Mutating a helical minibinder against phosphoribosyl-ATP pyrophosphatase

The starting design is an 82-residue minibinder that lays its first and third helices against a mostly helical face of phosphoribosyl-ATP pyrophosphatase from Methanococcus aeolicus.

Target sequence: MDILKEEFEIIKQRIKDKPEGSYVAYLTTADKKTPINKICEKVGEEATETILAAKDQDKQELIYESADLIFHILVLLANNGIEYEELMEEFERRRK

Starting design: ERERERERRRDIRQDYKDTMAKIIERASRRMSKEPTAALAAEVDRVLDADADDDEENEDSLLSKHLQAGQIVVQYYMKYSNN

Structure prediction before any mutation:
């Protein structure tokens, strides 16, 4: 069971369906900011929080902030039409 | 259009200031009041830079927001009590 793949598929469905109250739908819908800038600002914010958590040597906070960072990167990829398998192919290339 | 765009930029800048205030508040739990105040002032200066400049746009505002995050990291590395 690949939990990140399942998360990615849920993100894709939320971008497609844009259900009321969905945070992913909010991120991927233009308002005063474009979707790409909304998502990129979250990536920057969560990277900052992850760094602070690492400096604190707080394992649970680091796990939490790392998951948030990864989540927003997945939203960014999905919003730009990139499939999960394309990301996995890049990791596979690096194994060689 | 120009005036609507300036209002949009002011709204975005305020959103970034509010976000940075929350991040700084979290950082302040492990930093003294003096470096925390200096950090807040520096972030405000960066976010307010060139506010009346017609060259400012959504992308340059995001760049300032990311720069503000980097400044928080710099202060935390130097001044946090961890």
């Amino acid at each position: 069971m690949d939990i990140l793949k399942e998360e990615f598929e849920i993100i894709k469905q939320r971008i497609k369906d844009k259900p009321e109250g969905s945070y992913v739908a909010y991120l991927t819908t233009a308002d005063k900011k474009t979707p790409i800038n909304k998502i990129c600002e979250k990536v920057g914010e969560e990277a900052t929080e992850t760094i602070l958590a690492a400096k604190d040597q707080d394992k649970q906070e680091l796990i939490y902030e790392s998951a948030d960072l990864i989540f927003h990167i997945l939203v960014l990829l999905a919003n730009n039409g990139i499939e999960y398998e394309e990301l996995m192919e890049e990791f596979e290339r690096r194994r060689k | 259009e120009r005036e609507r765009e300036r209002e949009r930029r002011r709204d975005i800048r305020q959103d970034y200031k509010d976000t940075m205030a929350k991040i700084i508040e979290r950082a302040s739990r492990r930093m003294s009041k003096e470096p925390t105040a200096a950090l807040a002032a520096e972030v405000d200066r960066v976010l307010d830079a060139d506010a009346d400049d017609d060259e400012e746009n959504e992308d340059s505002l995001l760049s300032k927001h990311l720069q503000a995050g980097q400044i928080v990291v710099q202060y935390y590395m130097k001044y946090s009590n961890n």

The binder's first helix pairs charges, with Asp15 meeting target Lys33 at one end and Arg26 and Arg30 meeting acidic residues at the other. Its third helix runs from target Thr34 and Asn37 along to Ile51, Leu52 and Lys55. All structures and binding effects here are computed predictions, and none has been measured.

The first mutant combines Arg26Glu and Glu58Lys. Binder Arg26 forms salt bridges with target Glu49 and Glu65, while Glu58 hydrogen-bonds to target Thr34 and Asn37 beside Lys33. The predicted effect is strongly negative. No reliable pose emerges, probably because both reversals put like charges together, and the starting design remains the incumbent, the best so far.

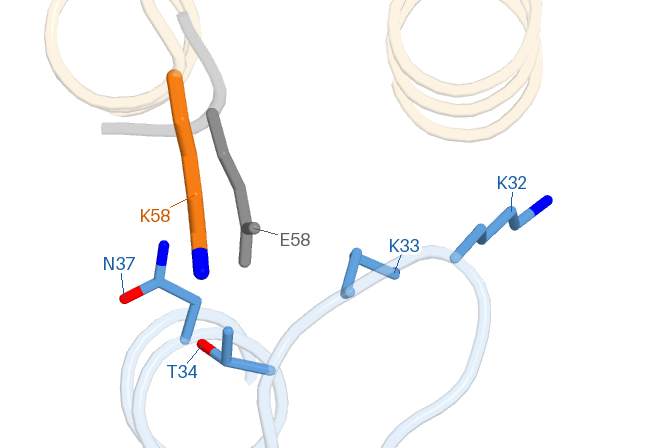
Glu58Lys overlaid on the earlier pose, with the old side chain gray, the new one orange, and target Lys32, Lys33, Thr34 and Asn37 blue. Here and below, any dashes link polar atoms that lie close in one sampled model; the text counts only contacts that most of the models share.

Glu58Arg and Leu62Ala change that same glutamate and a third-helix leucine resting on target Asn37 and Glu41. The pair is expected to hurt. The binder cannot be placed confidently; arginine presumably suits the target's lysine-bearing loop poorly, and alanine offers less packing surface.

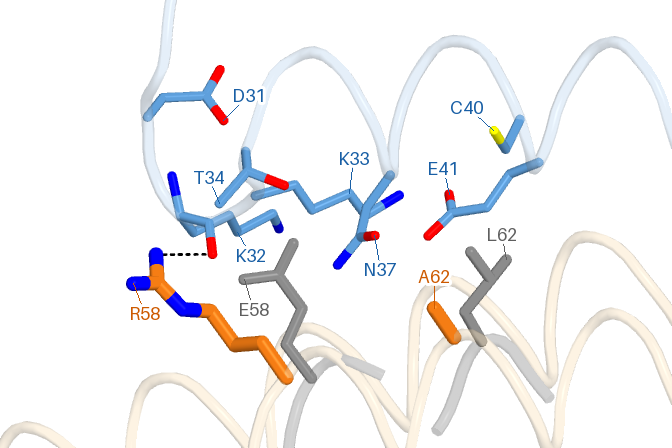
Glu58Arg and Leu62Ala near target Lys33, Thr34, Asn37 and Glu41.

Leu66Tyr and Gly69Asn sit midway along the third helix, where the leucine only grazes target Cys40 and Gly44, and the glycine Thr48. Here the predicted effect is positive. Tyr66 packs against both its neighbors and hydrogen-bonds to the Cys40 backbone, while Asn69 packs and hydrogen-bonds with Thr48. Both seem to fill underused space, and both pass into the new incumbent.

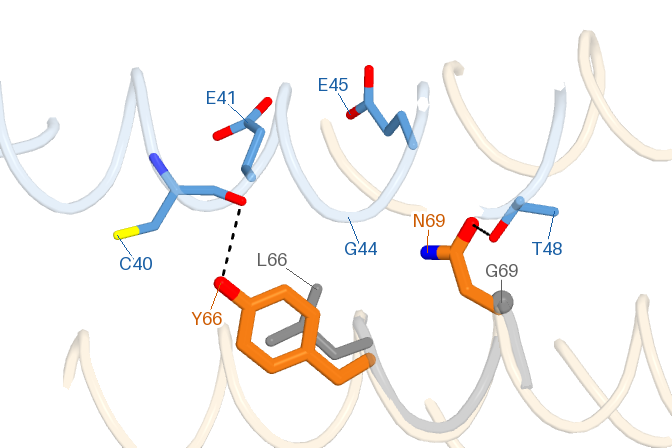
Leu66Tyr and Gly69Asn opposite target Cys40, Gly44 and Thr48.

Next come Asp11Ala, Glu58Asn, Leu62Pro and Val73Phe. Binder Asp11 brushes target Lys32, Glu58 and Leu62 share target Asn37, and Val73 rests on target Ile51. Together they are expected to hurt badly. There is no trustworthy pose, and a proline disrupting the third helix is just one plausible cause.

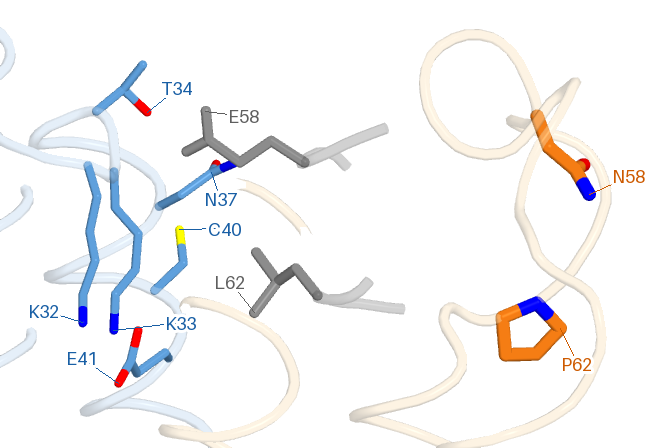
Glu58Asn and Leu62Pro overlaid on the earlier pose, by target Thr34, Asn37 and Glu41.

Val72Ile and Tyr76Trp enlarge two third-helix residues. The valine lightly touches target Thr48 and Leu52; the tyrosine lies against target Leu52, Lys55 and Asp56, hydrogen-bonding to the aspartate. The predicted effect is large and negative, with the placement uncertain. Tryptophan lacks the hydroxyl, and the added bulk may not fit.

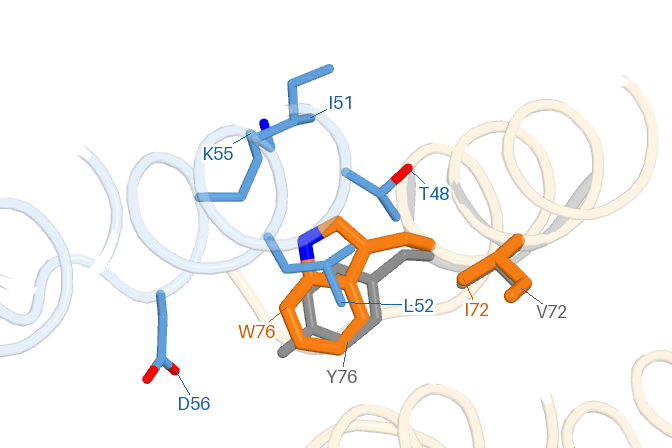
Val72Ile and Tyr76Trp beside target Thr48, Leu52, Lys55 and Asp56.

Another mutant carries Arg30Asn, Ile71Leu, Met77Glu and Ser80Tyr. Binder Arg30 pairs with target Asp56, Ile71 has no steady contact, Met77 leans on target Lys55, and Ser80, in the terminal loop, just reaches that lysine. This set is expected to help and becomes the incumbent. Asn30 hydrogen-bonds to Asp56, Glu77 forms a salt bridge with Lys55, and Tyr80 packs against the lysine and bonds to its backbone. These gains apparently outweigh lost contacts with Asp56, including those of binder Asn82, though no single mutation can be credited.

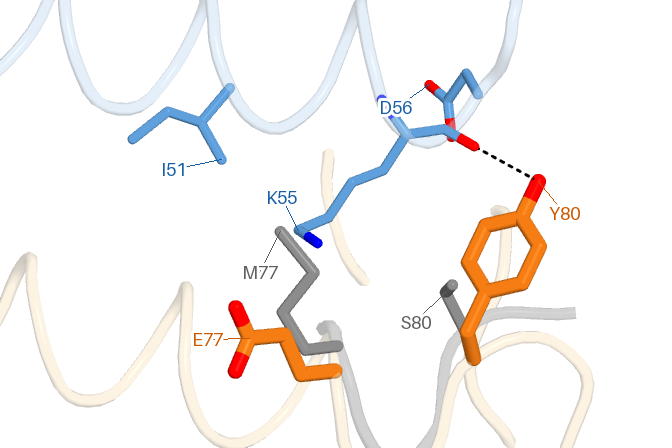
Met77Glu and Ser80Tyr with target Ile51, Lys55 and Asp56.

Asp15Gln, Thr19His, Asn30Lys and Glu58Asn follow. On the target, Asp15 now bridges Lys32 and Lys33, Thr19 touches Glu45, Asn30 bonds to Asp56, and Glu58 holds Thr34 and Asn37. The predicted effect is strongly negative. Gln15 manages a hydrogen bond to Lys33 and His19 still touches Glu45, but Lys30 and Asn58 hardly reach the target. Removing two acids beside the target's lysines is a likely cost.

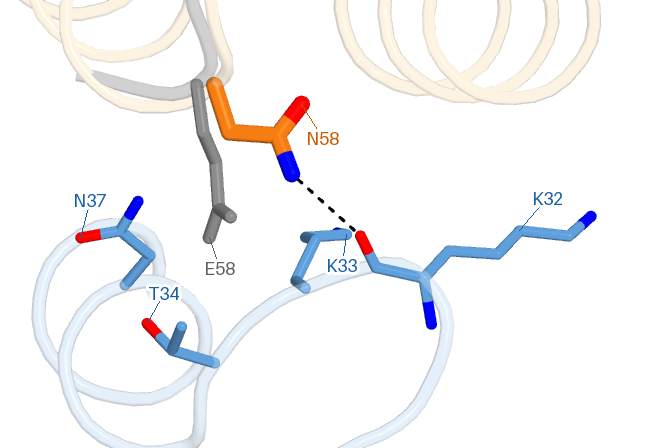
Glu58Asn beside target Lys32, Lys33, Thr34 and Asn37.

Arg26Met and Asn69Ser replace the arginine, now paired with target Glu49, Asp56, Glu61 and Glu65, and the asparagine on target Thr48. They are expected to hurt considerably, and no dependable pose results. Methionine cannot balance that acidic cluster, and serine may be too short for Thr48.

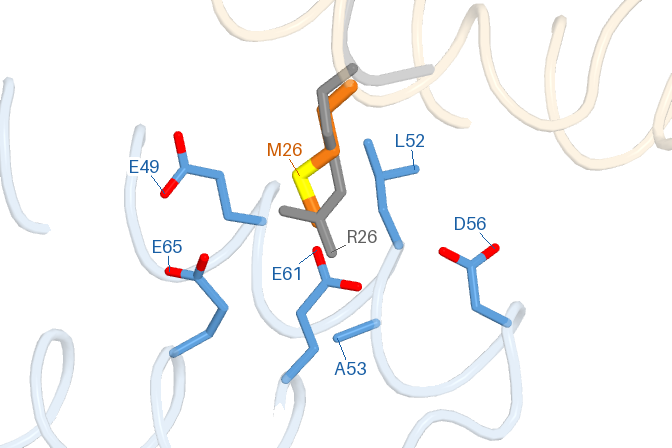
Arg26Met among target Glu49, Leu52, Asp56, Glu61 and Glu65.

With Asp15Tyr and Asn69Arg, the contacts at stake are the salt bridges to target Lys32 and Lys33 and the bond to target Thr48. The predicted effect is sharply negative. Without a credible pose, I can only suspect lost charge pairing and an arginine too long for its space.

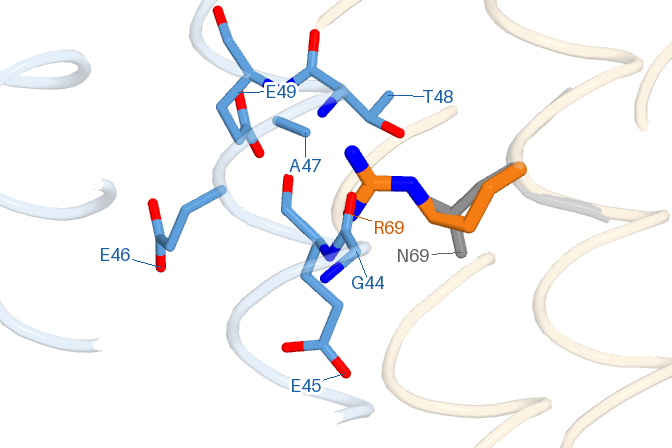
Asn69Arg overlaid on the earlier pose, near target Gly44, Glu45 and Thr48.

Asp15Leu and Arg26Pro alter the first helix where it meets the target's lysine pair and acidic cluster, respectively. This combination is expected to hurt greatly. The pose is unresolved, plausibly because neither replacement can form salt bridges and proline strains the helix.

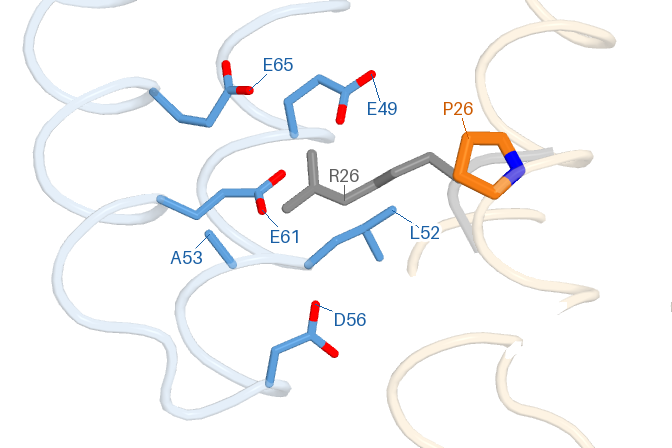
Arg26Pro overlaid on the earlier pose, facing target Glu49, Asp56, Glu61 and Glu65.

Glu58Gly, Leu62Ile and Tyr66Gln change third-helix residues that cover the target from Lys33 and Asn37 through to Cys40 and Gly44. Their predicted effect is negative. Ile62 keeps the leucine's contacts and adds Cys40, but Gly58 and Gln66 make only glancing contact, and binder Asp59 loses its bond to Asn37. The missing hydrogen bonds probably outweigh the extra packing.

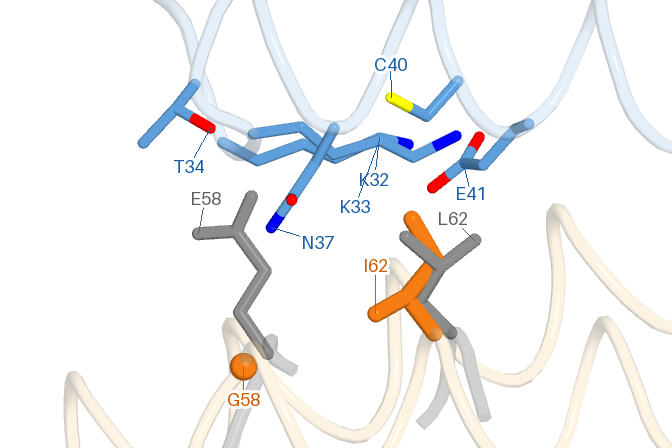
Glu58Gly and Leu62Ile against target Thr34, Asn37, Cys40 and Glu41.

Now take Asp54Glu, His65Phe and Glu77Met. Binder Asp54 sits in a loop without steady target contact, His65 on the third helix hydrogen-bonds to target Glu45, and Glu77 pairs with target Lys55. The predicted effect is strongly positive, making this the incumbent. Phe65 packs against target Glu41, Met77 still leans on Lys55, and Glu54 stays uninvolved. Binder Tyr66 gains a bond to the target's Gly44 backbone, while Tyr80 loses its backbone bond. Phenylalanine may seat the helix better, but the contacts do not fully explain so large a gain.

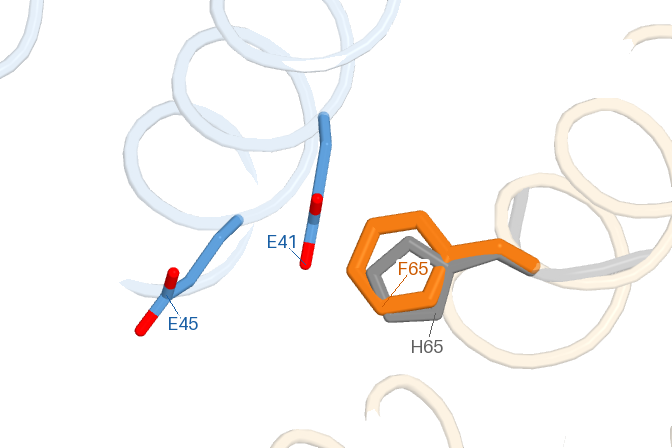
His65Phe next to target Glu41 and Glu45.

Asp11Glu, Glu25Lys, Tyr66Leu and Tyr80Ser change two first-helix acids with little or no target contact, plus the tyrosines lying on target Cys40 and Gly44 and on Lys55 and Asp56. The mutant is expected to hurt. Positions 11 and 25 stay peripheral, whereas Leu66 and Ser80 merely skim the target, so losing the rings is the likelier cause.

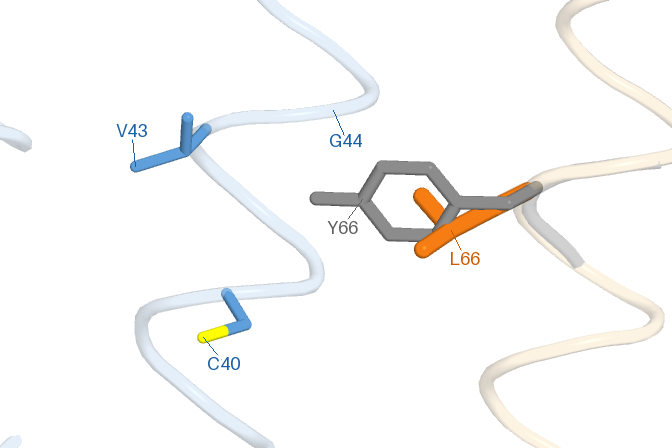
Tyr66Leu opposite target Cys40, Val43 and Gly44.

Tyr66Phe and Met77His remove the hydroxyl that bonds to the target backbone at Cys40 and Gly44 and replace the methionine on target Lys55. The predicted effect is large and negative. Phe66 still packs but cannot make those bonds, His77 scarcely reaches Lys55, and binder Tyr80 also comes off that lysine. Either site could be responsible.

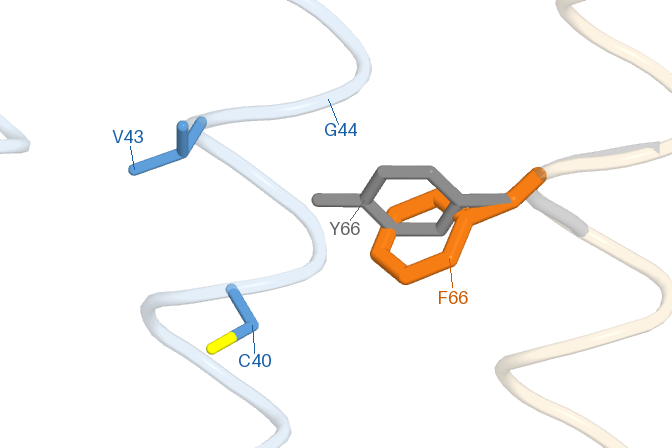
Tyr66Phe with target Cys40, Val43 and Gly44.

Phe65Met and Tyr80Met exchange the rings on target Glu41 and on Lys55 and Asp56 for flexible chains. This is expected to hurt severely. No convincing pose is found; perhaps these spots need a flat, rigid surface as well as hydrophobicity.

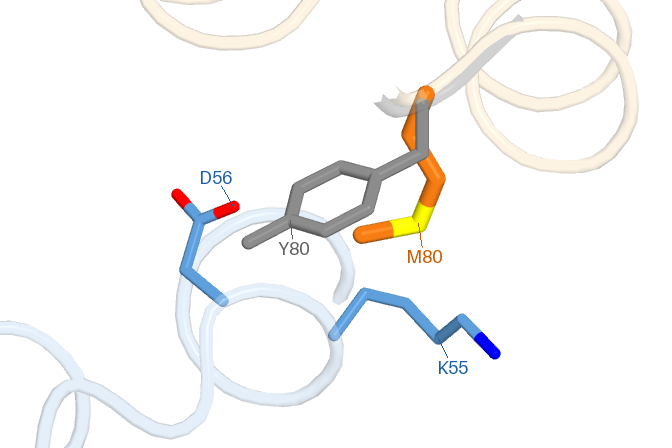
Tyr80Met beside target Lys55 and Asp56.

Asn30Arg, Glu34Ala and Tyr80Ser involve the asparagine bonded to target Asp56, a second-helix glutamate with no steady contact, and the tyrosine over target Lys55 and Asp56. The predicted effect is strongly negative. Arg30 regains its salt bridge and Ser80 still touches Lys55, while binder Val72 slips off target Leu52. Reduced packing may contribute, though the contacts leave the size of the drop unexplained.

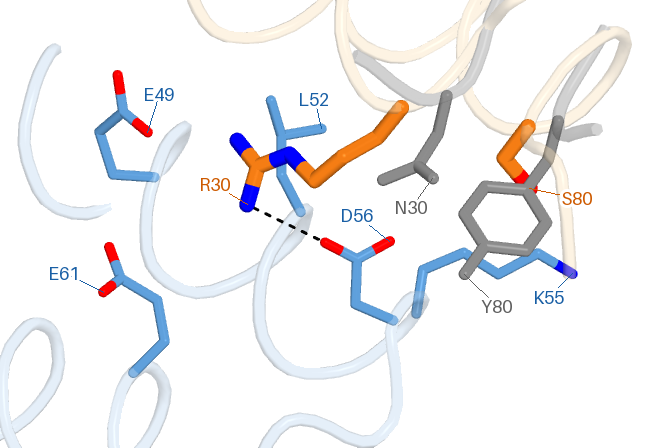
Asn30Arg and Tyr80Ser near target Leu52, Lys55 and Asp56.

The best design overall is the twelfth mutant, predicted to bind far better than the start. It carries Arg30Asn, Asp54Glu, His65Phe, Leu66Tyr, Gly69Asn, Ile71Leu and Ser80Tyr, with position 77 back at methionine.

Final design: ERERERERRRDIRQDYKDTMAKIIERASRNMSKEPTAALAAEVDRVLDADADDEEENEDSLLSKFYQANQLVVQYYMKYYNN

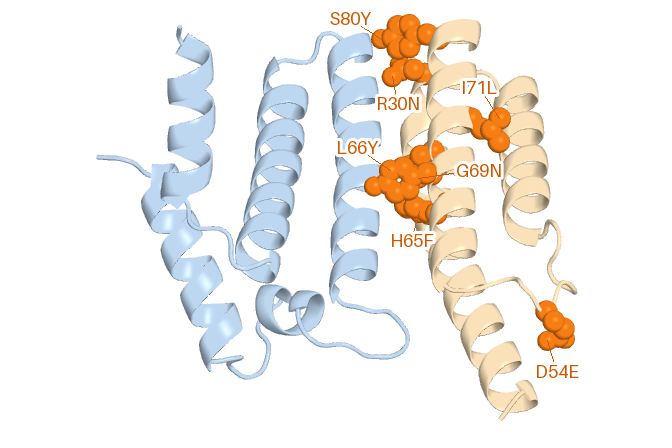
The final complex, with the target pale blue, the binder pale orange and side chains that differ from the start as orange spheres.

The predictions favor a binder that matches the charges at both ends of this site: Asp15 against target Lys32 and Lys33, Glu58 hydrogen-bonding to target Thr34 and Asn37, and Arg26 in the acidic cluster around target Glu49, with a neutral Asn30 alongside. In between, they favor Phe65 on target Glu41, Tyr66 reaching the target backbone at Cys40 and Gly44, and a compact polar Asn69 on target Thr48. Binder Leu62 adds packing beside target Asn37, while Val72, Val73, Tyr76, Met77 and Tyr80 cover the target from Ile51 to Asp56 with nonpolar and aromatic surface.

Because the mutations came in groups, each preference is an inference. On that footing, the predictions argue against neutralizing or reversing the charged anchors, putting proline in the contact helices, enlarging the side chains at binder positions 72, 73 and 76, and giving up the rings at 65, 66 and 80 or the hydroxyl of Tyr66.